Q: The target is bacterial phosphoribosyl-AMP cyclohydrolase: MRPDILTAVRFNEAGLIPAIAQQHDTHEVLMLAWMNSESILETLKTGEVCYYSRSRSTLWRKGETSGHTQKLIEMRLDCDGDTVLLRVDQRGPACHTGNPNCFFQTVGAGGELTQI

The starting minibinder is: SEALILVEELAKLLRLILAGAIRSGYRGESPDDYPPDYVAEVVARQLLKARGADPRRVRRILEELLREVKTPRAKRIIRRALARS

The two are predicted to dock like this:
């Protein structure tokens, strides 16, 4: 845990920074979301990723209700300080449908969608 | 490299969002969405930062994304990244 990260982070005018969640072992990018200083500190304190919700103006702990939490493996700041990379261990389904693979539709040559 | 892997996975995420295919791990759980134009901005930024690892691959990905993004804003974002790549 490093409070020093907050001195290096470039928050936007709303006090927010983009966060990329990446599964640590497969390297899959799971989602993009927002963080503020409080969500960063909470994530470091607890070891479980906490984002900031713009629509609710409050912290949002990923998976608090569903149980599909993201355990923090490593938090990185990119070289310009304007994006956070969260390497996480997310167990269980990535989406709310219970499907272990969130990529369950395929895109055809014309852009059409089909279920797989 | 880790940087190339990240940007390829980010490009994959953007493509799925653009096709309307993604039901991402945050959809349905997140109170917020991340608009496709903003996703394009994050992806382009990270591609430029990974340029040193494989500049030709980064440029190819950007050229492909330019043909796939749908809004004038996303096209401007990708074109600006290409000019810098």
């Amino acid at each position: 845990m490093r409070p020093d990260i907050l001195t290096a982070v470039r928050f936007n005018e709303a006090g927010l920074i983009p966060a990329i969640a990446q599964q640590h072992d497969t390297h899959e990018v799971l989602m993009l979301a927002w963080m503020n200083s409080e969500s960063i500190l909470e994530t470091l304190k607890t070891g479980e990723v906490c984002y900031y919700s713009r629509s609710r103006s409050t912290l949002w702990r990923k998976g608090e209700t569903s149980g599909h939490t993201q355990k923090l493996i490593e938090m990185r700041l990119d070289c310009d300080g304007d994006t956070v990379l969260l390497r996480v261990d997310q167990r269980g389904p990535a989406c709310h449908t219970g499907n272990p693979n969130c990529f369950f539709q395929t895109v055809g040559a014309g852009g059409e969608l089909t279920q797989i | 490299s880790e940087a190339l892997i990240l940007v390829e996975e980010l490009a994959k995420l953007l493509r799925l969002i653009l096709a309307g295919a993604i039901r991402s791990g945050y959809r349905g759980e997140s109170p917020d969405d991340y608009p496709p134009d903003y996703v394009a901005e994050v992806v382009a930024r990270q591609l430029l930062k990974a340029r040193g690892a494989d500049p030709r691959r980064v440029r190819r990905i950007l050229e492909e994304l330019l043909r796939e993004v749908k809004t004038p804003r996303a096209k401007r974002i990708i074109r600006r990244a290409l000019a810098r790549s």

A: The structures, and every verdict on whether binding rises, falls or holds, are computed rather than measured.

Q: The first mutant has leucine in place of Ser24 and threonine in place of Arg27, binder loop residues with no lasting hold on the target. Might it bind more poorly?

A: Yes, far poorer binding is expected. Leu24 meets the target's Phe103 and Thr27 its Cys102, while the binder repositions. The new contacts may draw it out of a better fit, but neither swap can be blamed alone. The start remains the incumbent, the design to beat.

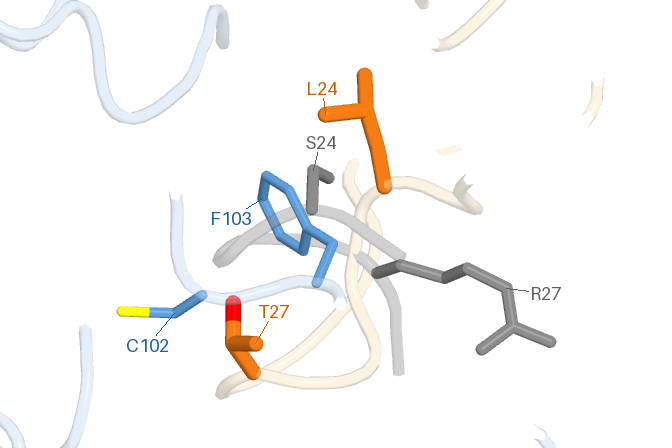
Leucine in place of Ser24 and threonine in place of Arg27, with old side chains gray, new ones orange, and target Cys102 and Phe103 blue. Each close-up shows one of several predicted models, with close polar atoms joined by dashes; the text counts only contacts that most of the models share.

Q: The binder's Tyr38, in helix 2, rests against target Trp34. Is a mutant with glutamate in place of Tyr38 worse than the incumbent?

A: No, it's predicted to be better, and becomes the incumbent. Glu38 forms a salt bridge with target Arg54, which suggests that a complementary charge suits this spot better than an aromatic ring.

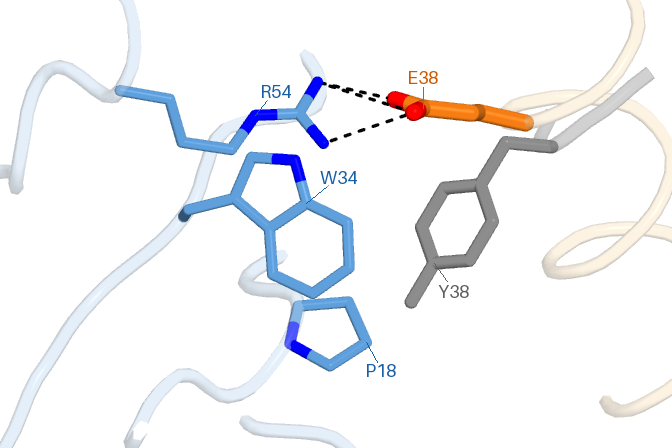
Glutamate in place of Tyr38, with target Pro18, Trp34 and Arg54.

Q: Asp32 in the binder's loop hydrogen-bonds to target Ser53 and Ser55 and the backbone of Arg54 and Ser55. Is the interaction likely to be reinforced by glutamate in place of Asp32?

A: No, likely left as is, so Asp32 stays. Glu32 keeps the backbone bonds and exchanges those to the serine side chains for a salt bridge with target Arg54, apparently an even trade.

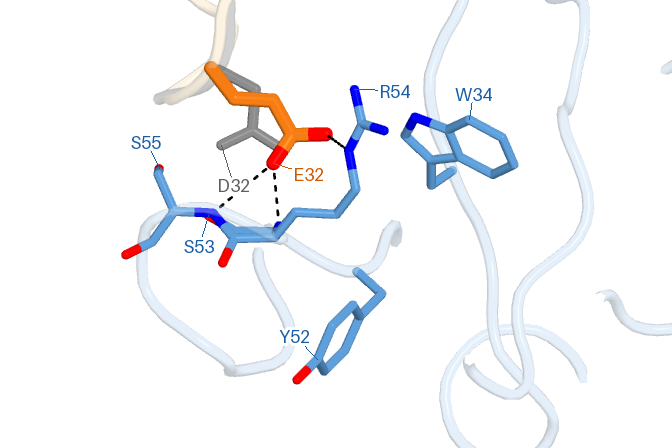
Glutamate in place of Asp32, with target Ser53, Arg54 and Ser55.

Q: In binder helix 1, Ile5 touches target His27 and Leu13 touches target Met31. For tighter binding, is it worth synthesizing a mutant with leucine in place of Ile5 and valine in place of Leu13?

A: No, it's predicted to bind worse. Leu5 still reaches His27, but Val13 meets target Val29 instead of Met31. Valine may be too short, though the two swaps aren't separated. Neither is kept.

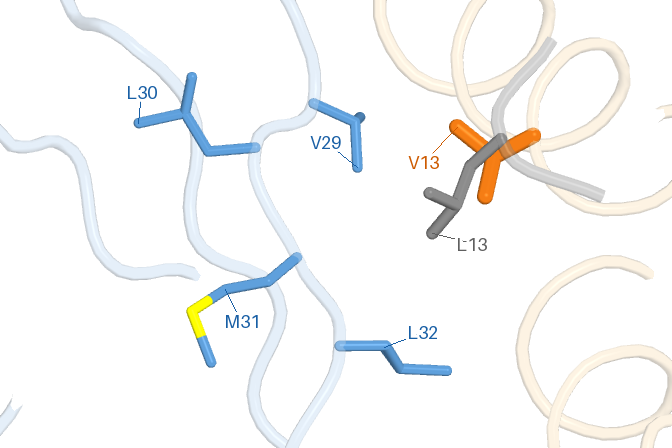
Valine in place of Leu13, with target Val29 and Met31.

Q: Arg45 in binder helix 2 makes a salt bridge with target Asp82. Is glycine in place of Arg45 harmful or helpful?

A: Helpful, according to the prediction, and this mutant takes over as incumbent. Gly45 gives up the bridge and finds no stable partner, so the contacts don't explain the gain.

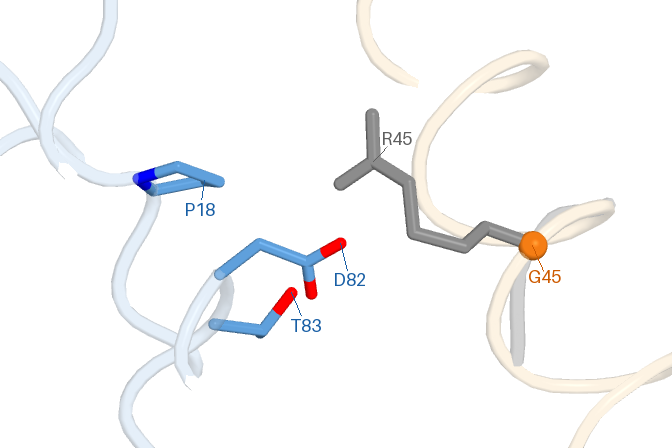
Glycine in place of Arg45, with target Pro18, Asp82 and Thr83.

Q: The binder's loop residue Glu29 pairs with target Lys62 and hydrogen-bonds to Ser66. So if I introduce leucine in place of Glu29, does binding go down?

A: No, modelled binding holds steady, and the incumbent stays. Leu29 loses those polar links and only grazes target Trp60, so they seem dispensable in this mutant.

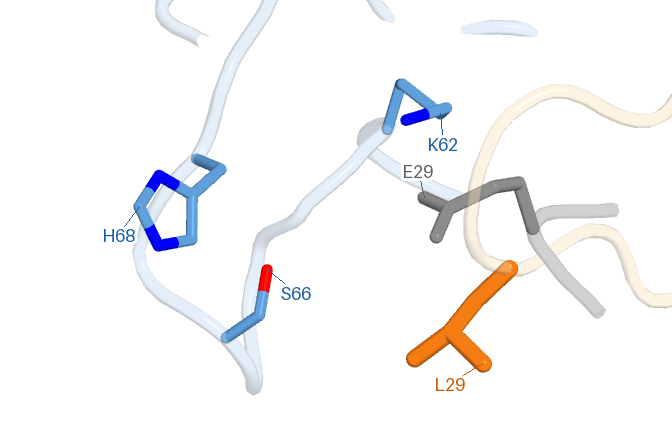
Leucine in place of Glu29, with target Lys62, Ser66 and His68.

Q: Leu4 in binder helix 1 has no regular partner, while Ser30 in the loop leans on target Trp60. Might methionine in place of Leu4 with glycine in place of Ser30 weaken binding?

A: No; binding is expected to improve, and both swaps carry forward. Met4 stays off the interface, Gly30 just brushes Trp60, and the binder's Tyr26 now reaches that ring. Glycine's backbone freedom may help the loop settle, but a contribution from methionine can't be excluded.

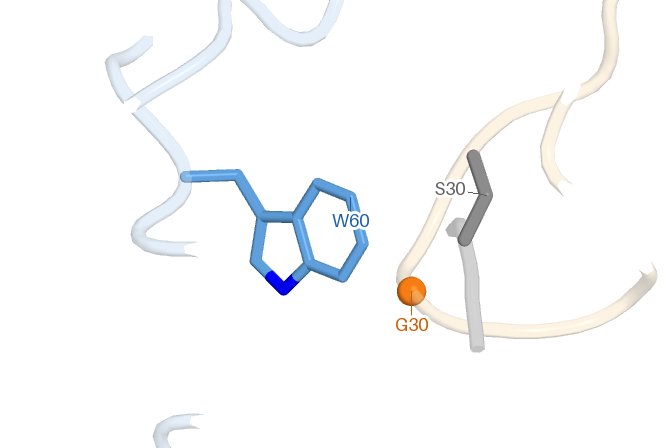
Glycine in place of Ser30, with target Trp60.

Q: The binder's Gly45 has no firm contact. Is the interaction likely to be reinforced by putting arginine back in place of Gly45?

A: No, it's predicted to stay about the same, so the incumbent keeps glycine. The salt bridge to target Asp82 returns, but seems to add little, perhaps because water competes for both charges.

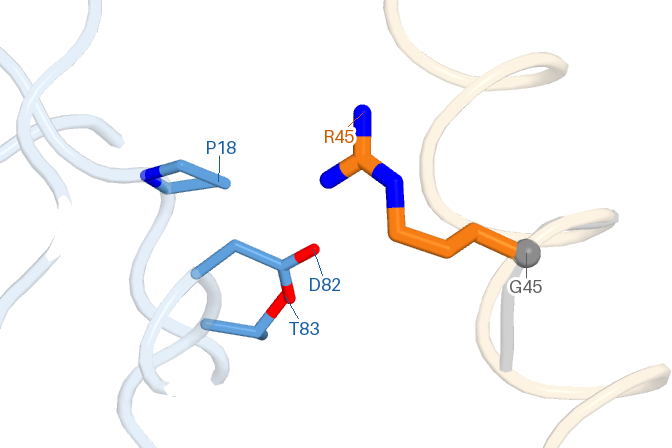
Arginine in place of Gly45, with target Pro18, Asp82 and Thr83.

Q: Asp33 in the binder's loop skims target Arg54. Is a mutant with proline in place of Asp33, plus arginine in place of the partnerless Gly45, worse than the incumbent?

A: No, it's computed to be better, and both swaps enter the incumbent. Arg45 bridges to target Asp82, while Pro33 has no persistent contact. The binder's Glu9 gains a hydrogen bond to the backbone of target Val29, and its Tyr26 moves from target Trp60 to Leu30 and Gln90. Since arginine alone changes little, proline probably matters, alone or in combination, perhaps by stiffening the loop.

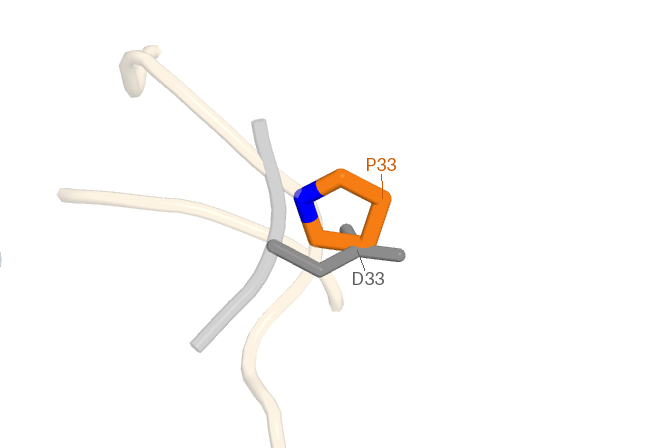
Proline in place of Asp33, with no target residue near enough to draw.

Q: The binder's Tyr26 now lies against target Leu30, Met31 and Gln90. Is glutamate in place of Tyr26 worth making if I want tighter binding?

A: No, predicted binding is worse, so tyrosine stays. Glu26 finds a salt bridge with target Lys62 but abandons the ring's contacts, and the binder's Pro31 loses target Ala33 and Tyr51. A charge pair seems a poor substitute for covering that largely nonpolar patch.

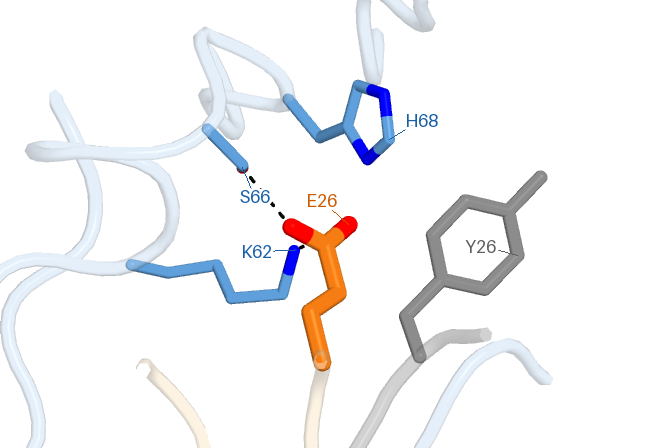
Glutamate in place of Tyr26, with target Lys62, Ser66 and His68.

Q: In this incumbent, Glu29 touches target Trp60, pairs with Lys62, and hydrogen-bonds to Ser66 and the Gly63 backbone. Is threonine in place of Glu29 harmful or helpful?

A: Harmful, the prediction says, and it isn't kept. Thr29 holds none of those partners, and the binder's Pro31 again loses target Ala33 and Tyr51. Leucine is tolerated here in an earlier incumbent, so lost charge may not be the whole story. Glutamate may matter more in the altered loop, or threonine's branching may distort it.

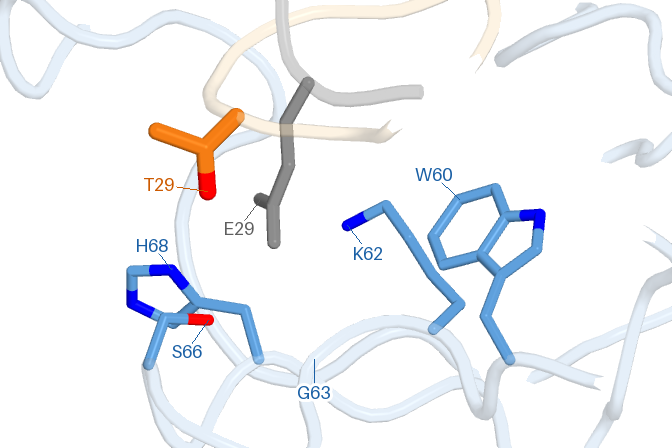
Threonine in place of Glu29, with target Trp60, Lys62, Gly63 and Ser66.

Q: The binder's Arg45 sits against target Asp82 in a salt bridge. If I introduce proline in place of Arg45, does binding go down?

A: Yes, computed binding drops sharply, so arginine stays. Pro45 has no stable partner, and the binder sits differently on the target. Glycine does well without the bridge, so the likelier cause is proline disrupting helix 2, since it cannot donate a backbone hydrogen bond.

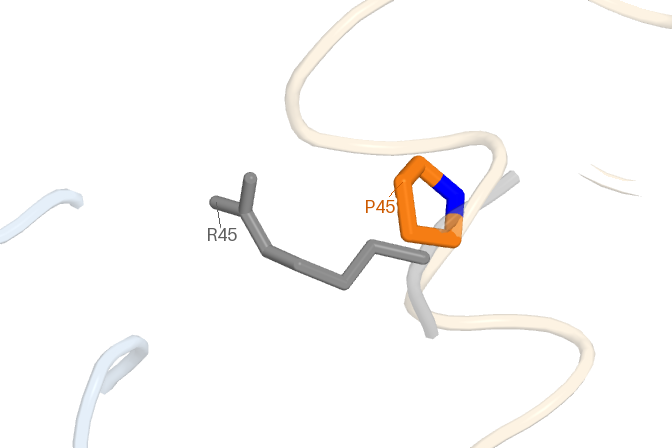
Proline in place of Arg45, with no target residue near enough to draw.

Q: In the binder's loop, Gly30 brushes target Met31 and Trp60. Pro31 nestles among target Ala33, Tyr51, Ser53 and Trp60, its backbone hydrogen-bonded to Ser53. Might isoleucine in place of both Gly30 and Pro31 give poorer binding?

A: Yes, much poorer binding is expected, and the incumbent stands. Ile30 touches target Arg56 and makes a backbone hydrogen bond to Trp60. Ile31 meets target Met31 and Trp60 but loses proline's other partners. Two bulky, branched residues probably reshape the loop, though their shares are unknown.

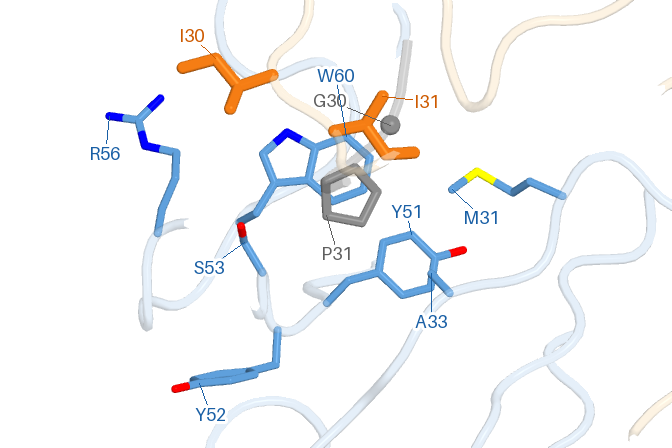
Isoleucine in place of Gly30 and Pro31, with target Met31, Ala33, Tyr51, Ser53, Arg56 and Trp60.

Q: Gln46 in binder helix 2 hydrogen-bonds to target Asp78 and Thr83. Is a mutant with arginine in place of Gln46 and tyrosine in place of the lightly engaged Gly30 worse than the incumbent?

A: Yes, far worse in the model, so neither is kept. Arg46 trades the hydrogen bonds for a salt bridge with Asp78. Tyr30 lodges against target Met31, Ala33 and Trp60 and bonds to the backbone of Trp34 and Tyr52, while the binder's Pro31 loses much of its hold. Tyrosine may displace proline, but either swap could contribute.

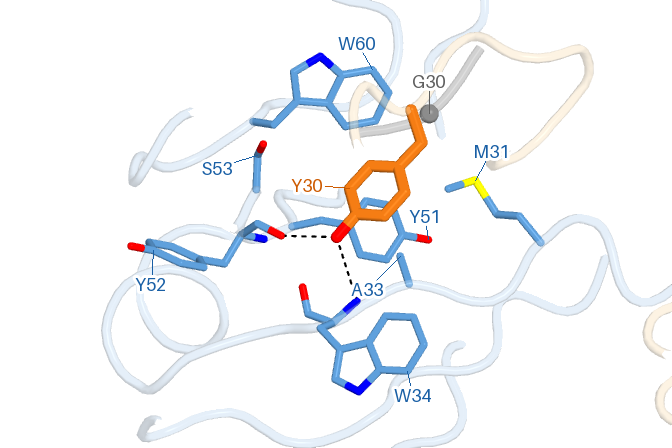
Tyrosine in place of Gly30, with target Met31, Ala33, Trp34, Tyr52 and Trp60.

Q: Pro35 in the binder's loop rests on target Trp34. Is aspartate in place of Pro35 likely to reinforce the interaction?

A: No, it's expected to be left much as is, and proline stays. Asp35 makes no lasting contact, while the binder's Asp32 gains a salt bridge with target Arg54, which may offset the loss.

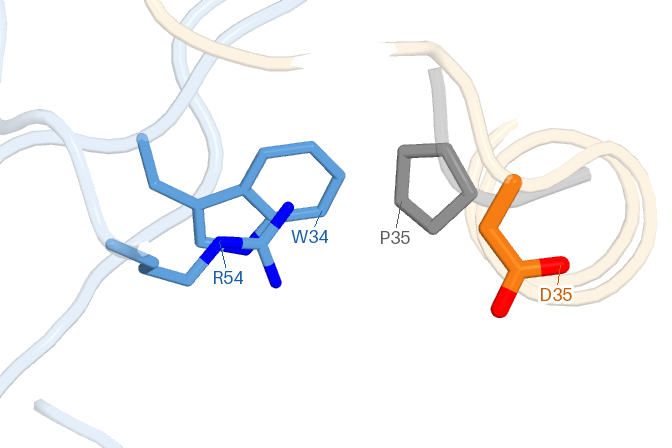
Aspartate in place of Pro35, with target Trp34 and Arg54.

Q: Back to the binder's Pro31, among target Ala33, Tyr51, Ser53 and Trp60. Is a mutant with alanine in place of Pro31 worth synthesizing for tighter binding?

A: No, it's expected to bind worse, so proline is retained. Ala31 keeps only Trp60, and the binder's Tyr26 slips off target Leu30 and Gln90. Proline's ring probably both fills this niche and shapes the loop.

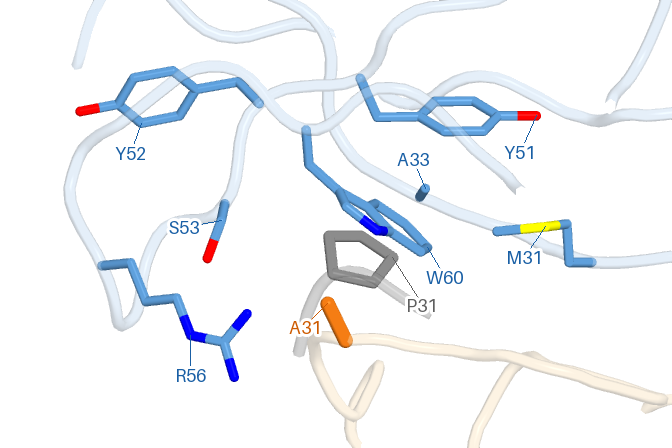
Alanine in place of Pro31, with target Ala33, Tyr51, Ser53 and Trp60.

Q: Leu10 in binder helix 1 presses against target Ile20 and Val29. Is arginine in place of Leu10 harmful or helpful?

A: Very harmful, by the prediction, and leucine stays. Arg10 finds no partner, the binder changes position, and its Glu2 loses a salt bridge with target Arg76. Burying a charge against these hydrophobic residues is probably too costly.

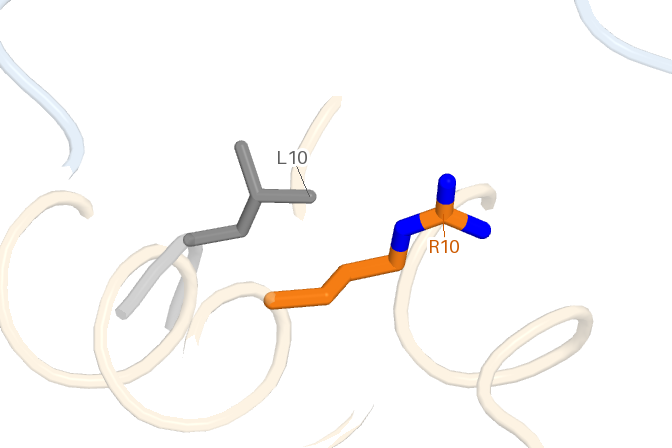
Arginine in place of Leu10, with no target residue near enough to draw.

Q: The binder's Leu13 touches target Met31, and its Val39, in helix 2, touches target Leu32. With isoleucine in place of Leu13 and phenylalanine in place of Val39, does binding go down?

A: Yes, predicted binding falls steeply. Ile13 leaves Met31 for target Val29 and Phe103, Phe39 touches target Leu32 and Phe103, and the binder is displaced. Altered branching or extra bulk may spoil a close fit, but the two can't be disentangled.

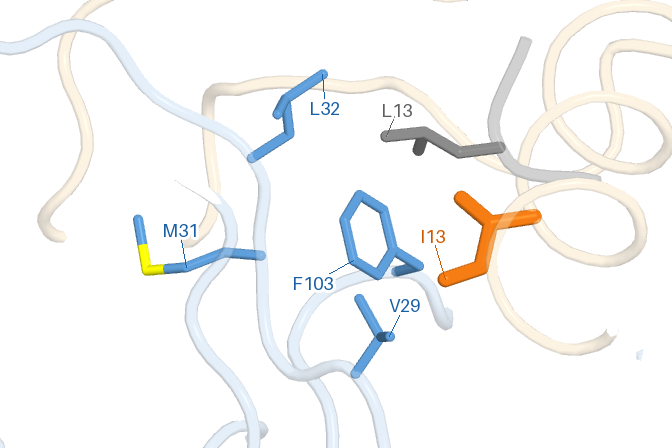
Isoleucine in place of Leu13, with target Val29, Met31, Leu32 and Phe103.

Q: Which design comes out best overall?

A: The standing incumbent: SEAMILVEELAKLLRLILAGAIRSGYRGEGPDPYPPDEVAEVVARQLLKARGADPRRVRRILEELLREVKTPRAKRIIRRALARS

It has methionine in place of Leu4, glycine in place of Ser30, proline in place of Asp33 and glutamate in place of Tyr38, with Arg45 restored. It is predicted to bind far better than the start, and its interface is modelled with confidence.

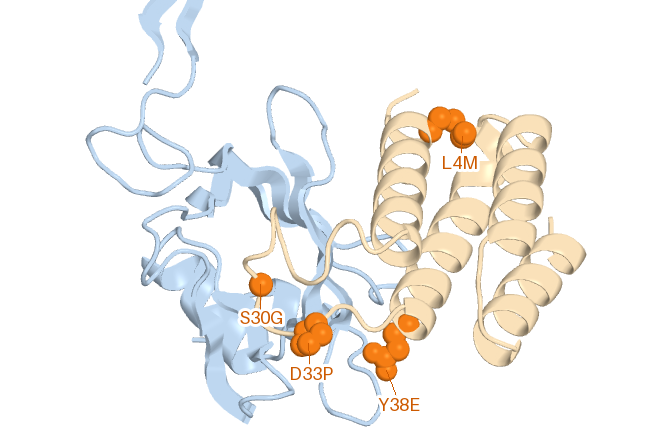
The final complex, with the target pale blue, the binder pale orange and side chains that differ from the start as orange spheres.

Q: What does this target want from a binder?

A: The predictions favor well-fitted hydrophobic side chains over the target's Ile20 and its stretch from Val29 to Leu32, supplied by the binder's Leu10, Leu13, Tyr26 and Val39. The evidence is clearest for Leu10 and Tyr26. In the binder's loop they favor Pro31 against target Tyr51 and Trp60, supported by Glu29 and probably Gly30 and Pro33. Near target Arg54 they favor acids: Glu38, and either aspartate or glutamate at binder position 32.

The target's acidic Asp78, Asp80 and Asp82 are met by the binder's Gln46, Lys49 and Arg45, although the arginine's bridge looks optional and the other two are never varied alone. The predictions argue against charges on the hydrophobic patch, proline within helix 2 and, less certainly, bulk at binder position 30 or hydrophobic swaps that reach toward target Phe103.